# Fitting a nanobody to a KTSC domain

A glycine in a loop of the target offers its bare backbone to the binder, next to a patch of aromatic side chains. The target is a KTSC domain-containing protein from the Bacteroidota/Chlorobiota group, and the binder is a nanobody. All structures here are modelled, and every effect on binding comes from a computed score rather than an experiment.

Target sequence: MDLKWQEIGFDSDNIERIAHDGQKLYVEFKKTGKGYYYEDVSYEIFVRIMNKEVYSKSEGKPSFGATFNMLVIKSGFIGEQYR

Starting nanobody: QVQLVESGGGLVQPGGSLRLSCAASGFTFEEARGYVMGWFRQAPGQGLEAVAAINYGGTRTYYADSVKGRFTISRDNSKNTLYLQMNSLRAEDTAVYYCAASPWGVVNSEDLAAYWGQGTLVTVSS

In silico complex, binder last:
Amino acid sequence: MDLKWQEIGFDSDNIERIAHDGQKLYVEFKKTGKGYYYEDVSYEIFVRIMNKEVYSKSEGKPSFGATFNMLVIKSGFIGEQYR
Amino acid sequence: QVQLVESGGGLVQPGGSLRLSCAASGFTFEEARGYVMGWFRQAPGQGLEAVAAINYGGTRTYYADSVKGRFTISRDNSKNTLYLQMNSLRAEDTAVYYCAASPWGVVNSEDLAAYWGQGTLVTVSS
């Protein structure tokens, strides 16, 4: 299955792009170029991340990083390196 | 100042058991609940290998294939302590074992771990 990558650009200092295959959230990090997947992250969460649903107090606006942190990191999903 | 301090390493015969502990200071597990805590090891002549990892609530775990069924990761969040129970030890388990904390919730990536312990040596030999 080809992943349909979403390029994050300047919306994140840390994440280059994300994708979802129907079961897993895939994330590539800018610093290392390495890719990870988070098992069992729903497609709905992926859409909410792309929509920047969570407000960042430090940035003063809805934010990719705040949404990713709240919905993936603080929710306790574990990422595994795939490349 | 954040510190992770491992203990419980030592010399053990094949088939034996050891329990490693990792005590955290300078932060609480609750303050870092987005972090995945885990164990890495470095055997002679090898790079770092991710051994096991566990999320804050204990609801998700990771184990390397080489240790599945033999090792159990656990944590006590009230004591800020991570554990690795190692059973049915083999000579191949000989390594320095490191406790690590990852703010990105990822396992098997030394590049993304924020904090590391000093290591504790486990030697499995007759």

Residues are numbered sequentially along each chain, without an antibody scheme. The nanobody's CDR3 pairs with the backbone of that glycine, G79, and covers the target's F29, Y36, Y38 and F68, while CDR2 lies against the loop around target I78. Each mutant is made from the template, the best design so far, and compared with it. Mutations are always in the nanobody.

## CDR3 and the aromatic patch

The first mutant combines R60Y, W104L and S109L. In the template, R60 forms a salt bridge with target D40 and rests on F77 and I78. W104 lies against target N14, F29 and F68, and S109 hydrogen-bonds to target Y36. The mutant is predicted to bind worse and is set aside. It cannot be placed reliably, so the loss of a charge pair and a broad ring is only a plausible explanation.

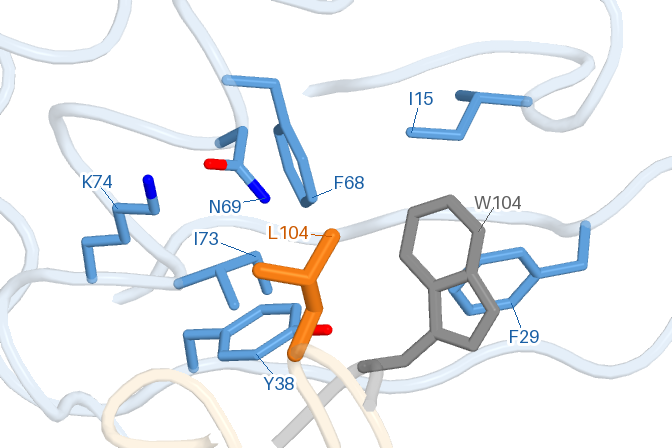
W104L laid onto the template's pose near target F29, Y38 and F68, with the old side chain gray, the new one orange and target residues blue. These views use one predicted model apiece and draw its polar contacts as dashes; some don't hold up in repeat predictions, and the text doesn't count them.

Next, W104Y changes the ring facing target N14, F29 and F68, while V106I enlarges a side chain touching target Y36, Y38 and G79. Predicted affinity rises sharply, and this mutant becomes the template. Y104 hydrogen-bonds to N14 and keeps F29, but no longer packs against F68. I106 retains the valine's partners and also reaches F29, and nearby S109 gains a hydrogen bond to target Q81. Isoleucine's extra carbon may fill the aromatic patch better, though either mutation could be responsible.

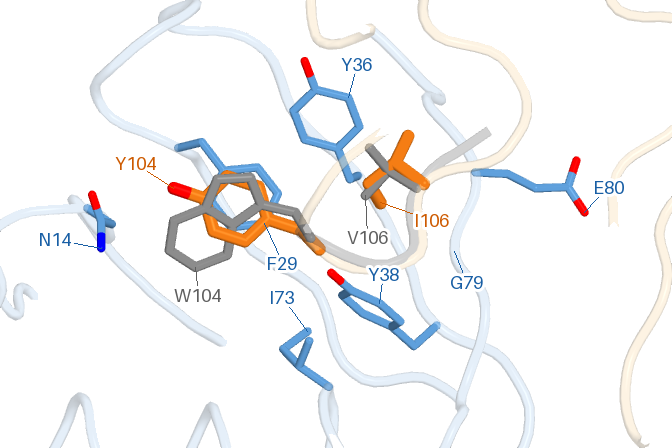
W104Y and V106I beside target N14, F29, Y36 and Y38.

T61L alters a residue that only grazes target I78, and Y104W gives up the tyrosine bonded to target N14. The pair is superior by the score, so the template now carries L61, W104 and I106. The tryptophan spreads across target N14, F29, F68 and I73, while I106 loses its contact with F29. A larger ring may suit this mostly nonpolar hollow better than a hydroxyl does. L61 still only grazes I78, but a contribution from it cannot be excluded.

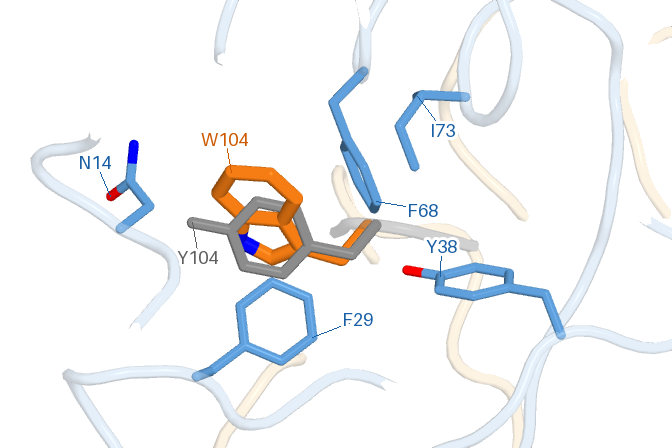
Y104W among target N14, F29, F68 and I73.

## The backbone pairing at target G79 and its flanks

G34D, G105P and I106V come together. G34 sits at the fringe of target I73 and K74, G105 makes a backbone hydrogen bond with target G79, and I106 contacts target Y36, Y38 and G79. Predicted affinity falls steeply, and no dependable pose emerges. Proline lacks an amide hydrogen and restricts the backbone, so it could well disrupt the pairing, although its effect is not isolated.

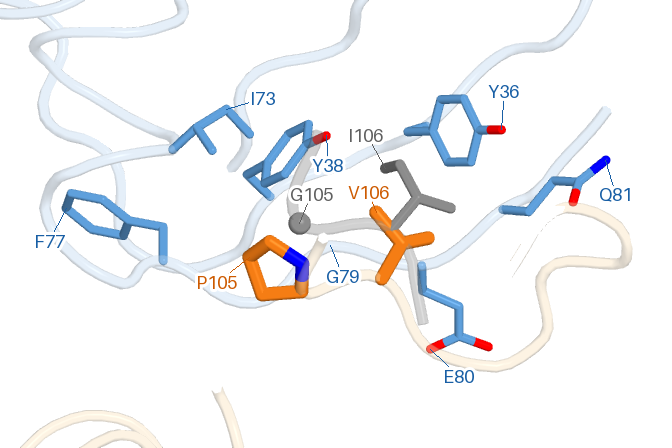
I106V and G105P near target Y36, Y38 and G79.

W104L and I106V shrink the side chains lying on target F29 and F68 and on target Y36 and Y38, respectively. This mutant is far inferior by the score. L104 keeps F29, I73 and the backbone hydrogen bond to Y38, but loses N14 and F68. V106 loses Y38, and the nanobody's L112 comes away from target F29 and T32. Hydrophobic character alone seems insufficient when the side chains are too small to cover the patch.

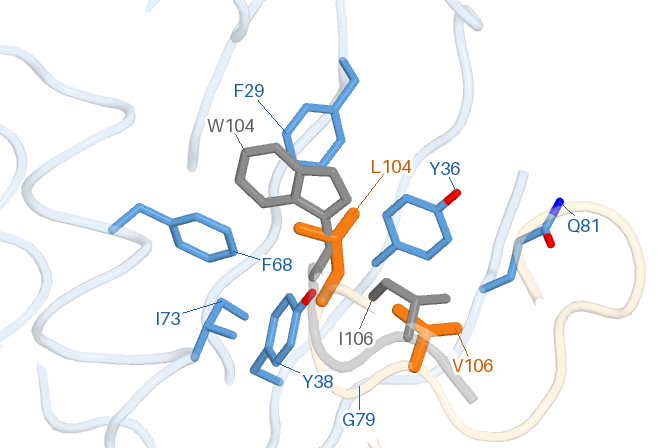
W104L and I106V with target F29, Y36, Y38 and F68.

G105R puts a long, charged side chain on the glycine paired with target G79, and L112I reshapes the leucine touching target F29, T32 and Y36. The mutant is predicted to bind much worse, and its placement is uncertain. There may be no room for arginine where the two backbones meet.

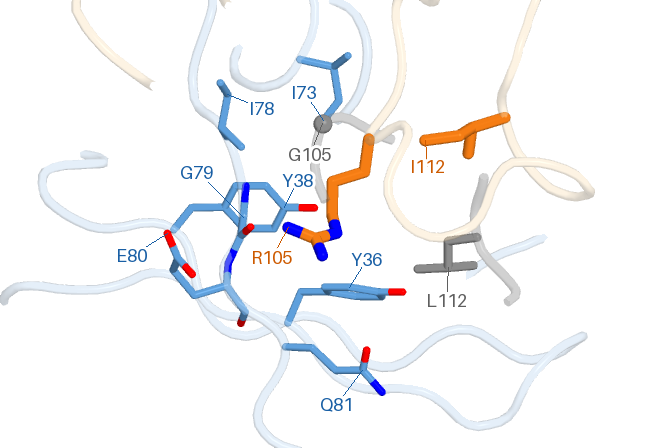
G105R and L112I near target Y36, I78 and G79.

G34D adds a carboxylate at the edge of target I73 and K74, this time with I106F at the position resting on target Y36, Y38 and G79. Predicted affinity drops a long way. No trustworthy structure shows why, but phenylalanine may be too bulky for a space that accepts valine and isoleucine. The aspartate could also be costly.

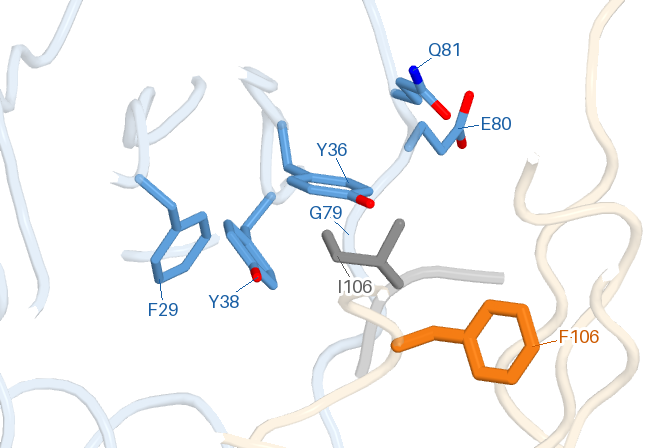
I106F beside target F29, Y36, Y38 and G79.

The next mutant carries V36L, W104Q and L112S. The nanobody's V36 touches target I78, W104 fills the hollow by target F29 and F68, and L112 covers target F29, T32 and Y36. The result is greatly inferior by the score, with no settled binding mode. Two nonpolar side chains have become smaller and polar, which probably leaves the aromatic patch poorly covered.

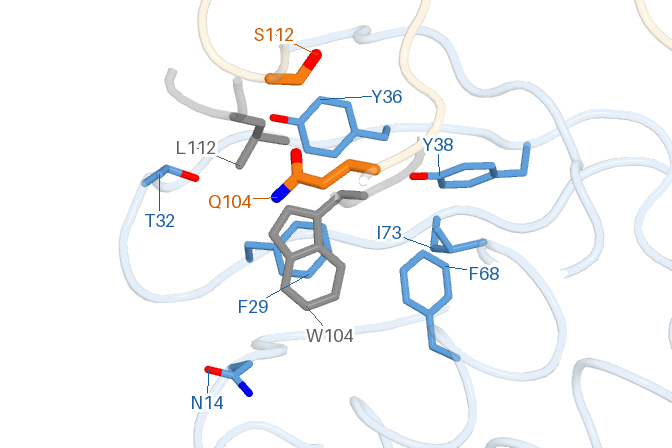
W104Q and L112S with target F29, T32, Y36 and F68.

V107F and L112Y both introduce rings. V107 leans on target I78 and pairs with the backbone of G79, while L112 sits on target F29, T32 and Y36. Predicted binding is much worse, and the complex cannot be modelled with confidence. One or both rings may crowd CDR3 out of position, since an aromatic surface does not necessarily have room for an aromatic partner.

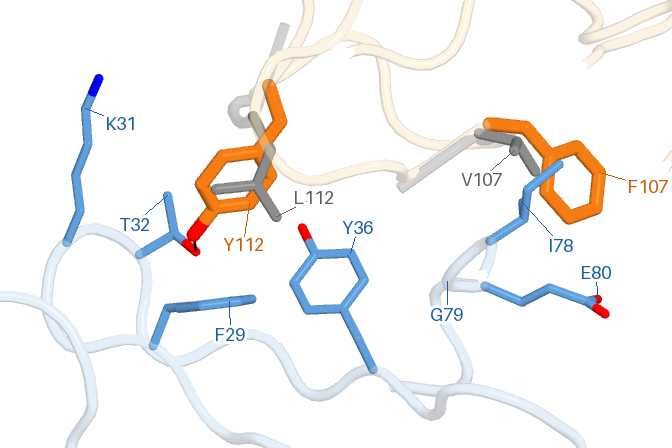
L112Y and V107F near target F29, Y36, I78 and G79.

G105F, I106V and S109L change the glycine bonded to target G79, the isoleucine on target Y36 and Y38, and a serine that now only brushes target Y36 and Q81. Predicted affinity falls heavily, leaving no reliable contacts to inspect. Valine was compatible with the starting pose, so suspicion rests more on the added bulk at 105 or 109.

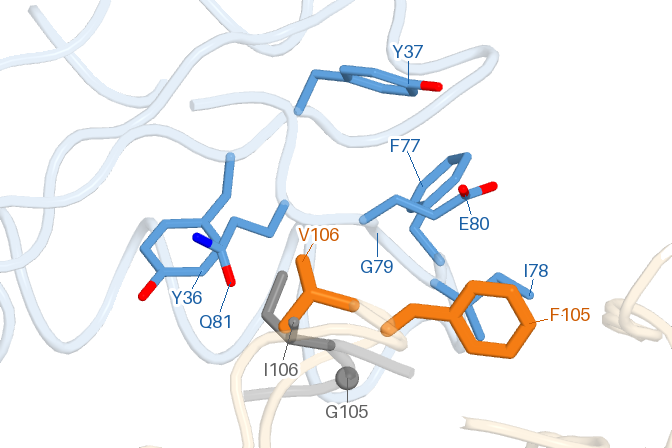
I106V and G105F laid onto the template's pose beside target Y36, I78 and G79.

## CDR2 and the CDR3 contacts across the site

Y62N removes the CDR2 ring that lies against target E80, and I106T brings a hydroxyl to the contact with target Y36, Y38 and G79. This mutant is far inferior by the score, and its pose is unresolved. Both mutations reduce nonpolar surface, and burying a hydroxyl without a partner may add a penalty.

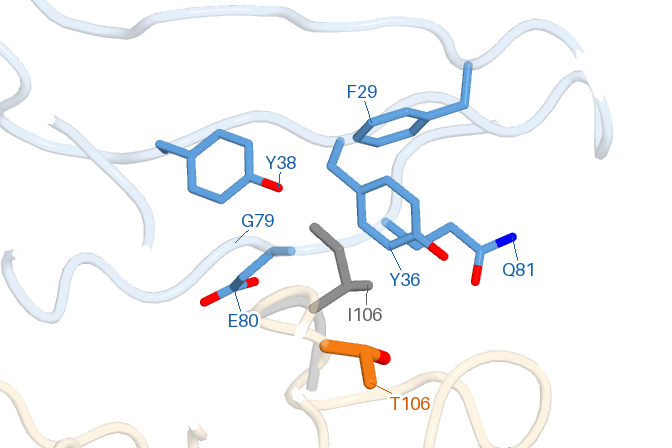
I106T beside target Y36, Y38 and G79.

G34K places a positive charge near target I73 and K74, while R60Y replaces the arginine that pairs with target D40 and lies along F77 and I78. The mutant is predicted to bind far worse. With no credible pose, the candidate reasons are loss of the salt bridge, repulsion from K74, or a need for glycine's flexibility in CDR1.

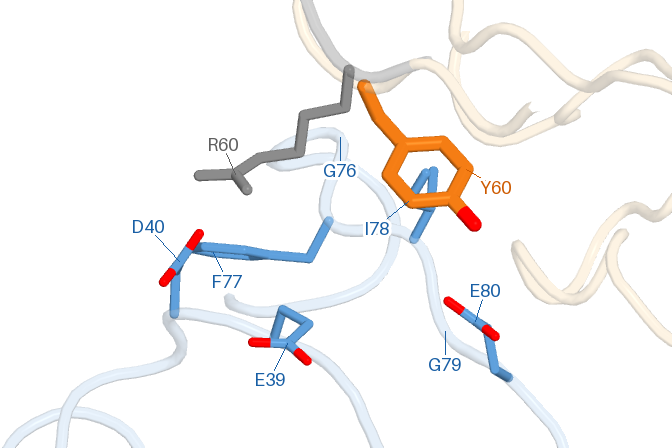
R60Y laid onto the template's pose near target D40, F77 and I78.

S109R and L112K add positive charges where serine skims target Y36 and Q81 and leucine contacts target F29, T32 and Y36. Predicted affinity falls sharply, and the model gives no firm arrangement. Lysine is probably a poor substitute for leucine on these rings, and target K34 may repel the new charges.

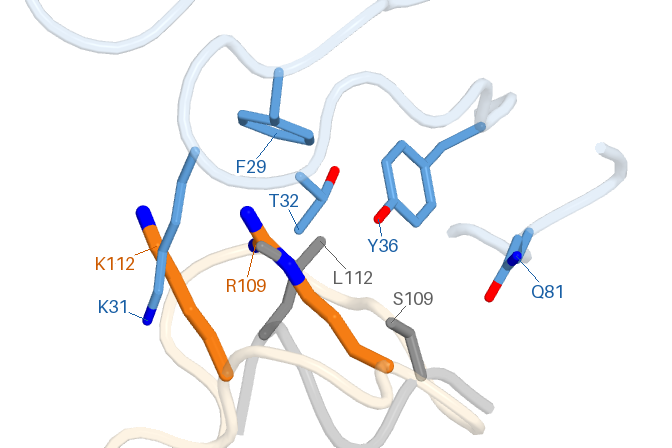
L112K and S109R laid onto the template's pose by target F29, T32, Y36 and Q81.

R60F, G105A and I106L alter the partner of target D40, the glycine paired with target G79, and the isoleucine on target Y36 and Y38. The combination is much inferior by the score and cannot be placed with certainty. Phenylalanine cannot form the salt bridge, so this result does not establish whether the subtler CDR3 mutations are harmful themselves.

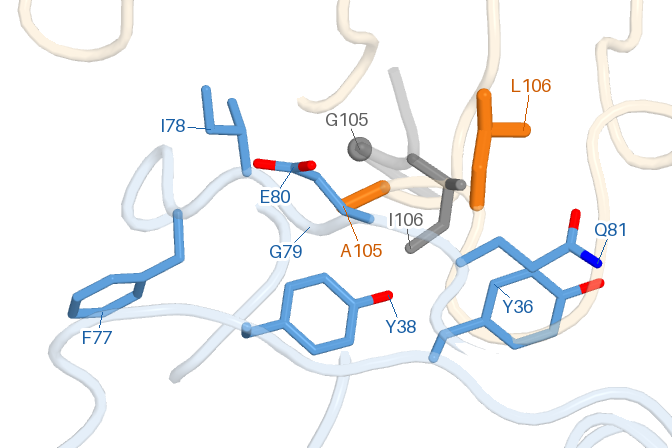
I106L and G105A laid onto the template's pose near target Y36, Y38 and G79.

W104L and L112S trim two side chains that share target F29, the first also reaching N14, F68 and I73, the second T32 and Y36. Predicted binding is far worse. L104 touches F29 and Y36 and keeps its backbone bond to target Y38, but loses the rest of the hollow. S112 scarcely reaches Y36, and the nanobody's Y62 leaves target E80. Backbone bonding apparently cannot make up for so much lost packing.

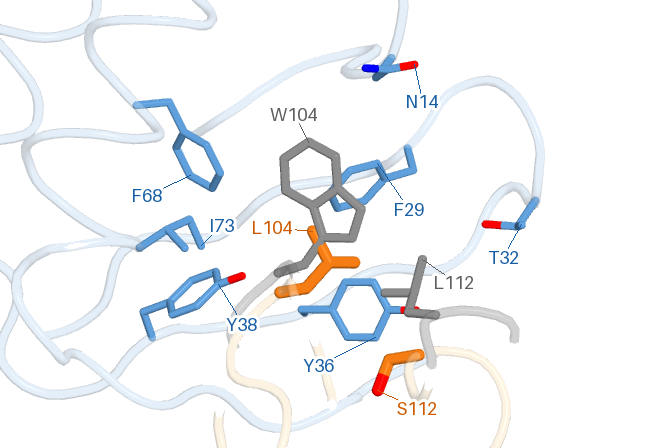
W104L and L112S among target F29, Y36, F68 and I73.

## The rim and the neighbouring loop contacts

G57D, P103A and A113V lie at the periphery. P103 just brushes target I73, and the other two residues have no persistent target contact. Predicted affinity rises, and all three mutations join the template. None of the new residues holds a steady contact either. Elsewhere, the nanobody's R33 now packs against target K74 and hydrogen-bonds to its backbone, and Y56 settles on target G76, while V36 loses target I78 and L112 loses target T32. The mutations may act indirectly through loop shape, but the contacts do not reveal which one matters.

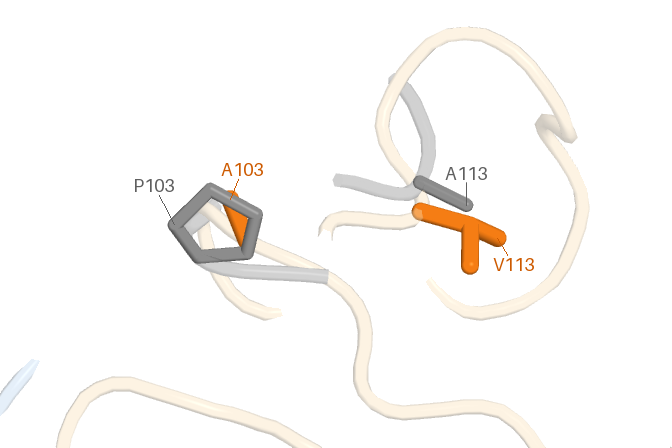
P103A and A113V, with no target residue close enough to be drawn.

L61T restores threonine at the margin of target I78, and L112S removes the leucine lying on target F29 and Y36. The mutant is inferior by the score. T61 remains marginal, and S112 has no lasting contact. R33 also lets go of target K74, and W104 loses a contact with target I15. Loss of the leucine's packing at 112 is the likelier cause, though the two mutations are not separated.

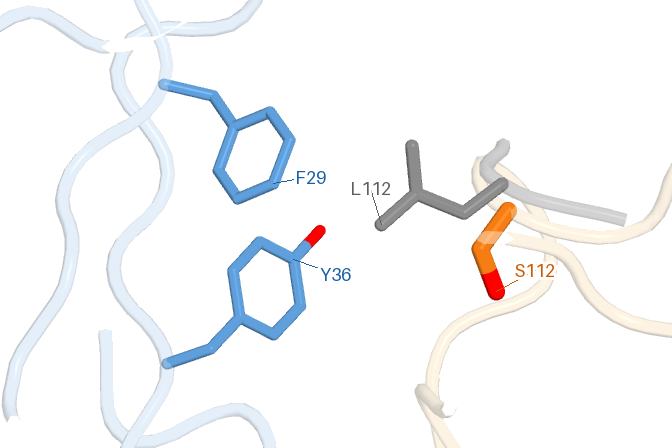
L112S beside target F29 and Y36.

Y62D replaces the ring on target E80 with an acid, and G105K adds a long side chain to the glycine bonded to target G79. The mutant is predicted to bind much worse, with no convincing pose. The aspartate may be repelled by E80, and the lysine may obstruct the backbone pairing.

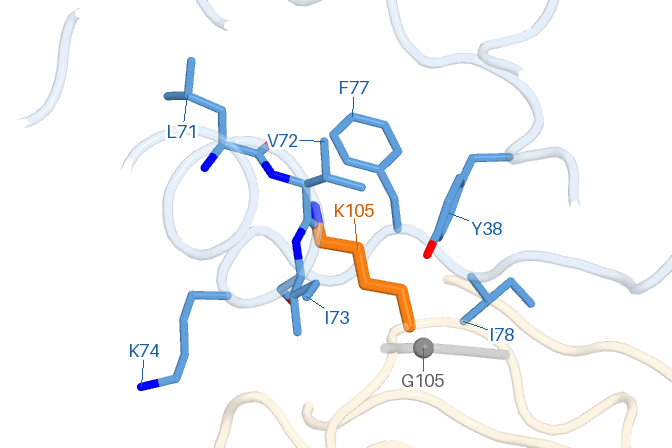
G105K laid onto the template's pose near target Y38, I73, F77 and I78.

## The whole interface

The best design carries G57D, T61L, P103A, V106I and A113V relative to the start. It is predicted to bind far better than the starting nanobody, and its interface is modelled with confidence.

Final nanobody: QVQLVESGGGLVQPGGSLRLSCAASGFTFEEARGYVMGWFRQAPGQGLEAVAAINYDGTRLYYADSVKGRFTISRDNSKNTLYLQMNSLRAEDTAVYYCAASAWGIVNSEDLVAYWGQGTLVTVSS

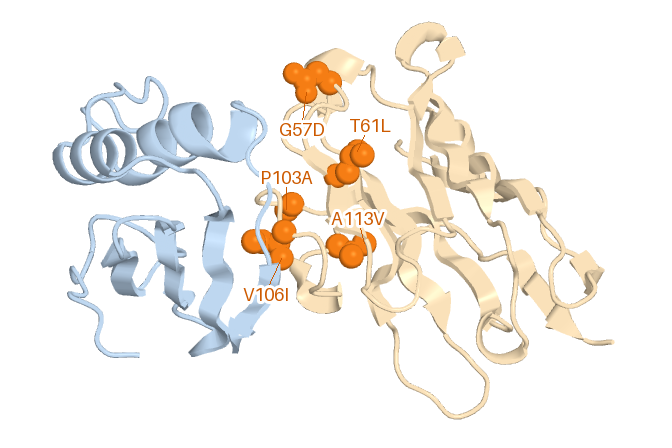
The whole final complex, with the target pale blue, the nanobody pale orange and side chains that differ from the start as orange spheres.

The predictions favor a binder that covers the target's aromatic patch with closely fitted nonpolar side chains: tryptophan at 104 against target F29, F68 and I73, isoleucine at 106 on target Y36 and Y38, and leucine at 112 on target F29 and Y36. Alongside these, G105 and V107 pair with the backbone of target G79. Every mutant that replaces G105 fares far worse, although each carries other mutations too.

Around this core, the favored design keeps R60 opposite target D40, D111 opposite target K34, Y62 on target E80, and the small polar N108 and S109 bonded to target Q81. Positions with little direct contact appear to leave room for improvement. The predictions argue against a side chain at 105, small or charged replacements on the aromatic patch, added rings at 106, 107 or 112, and loss of the positive charge at 60.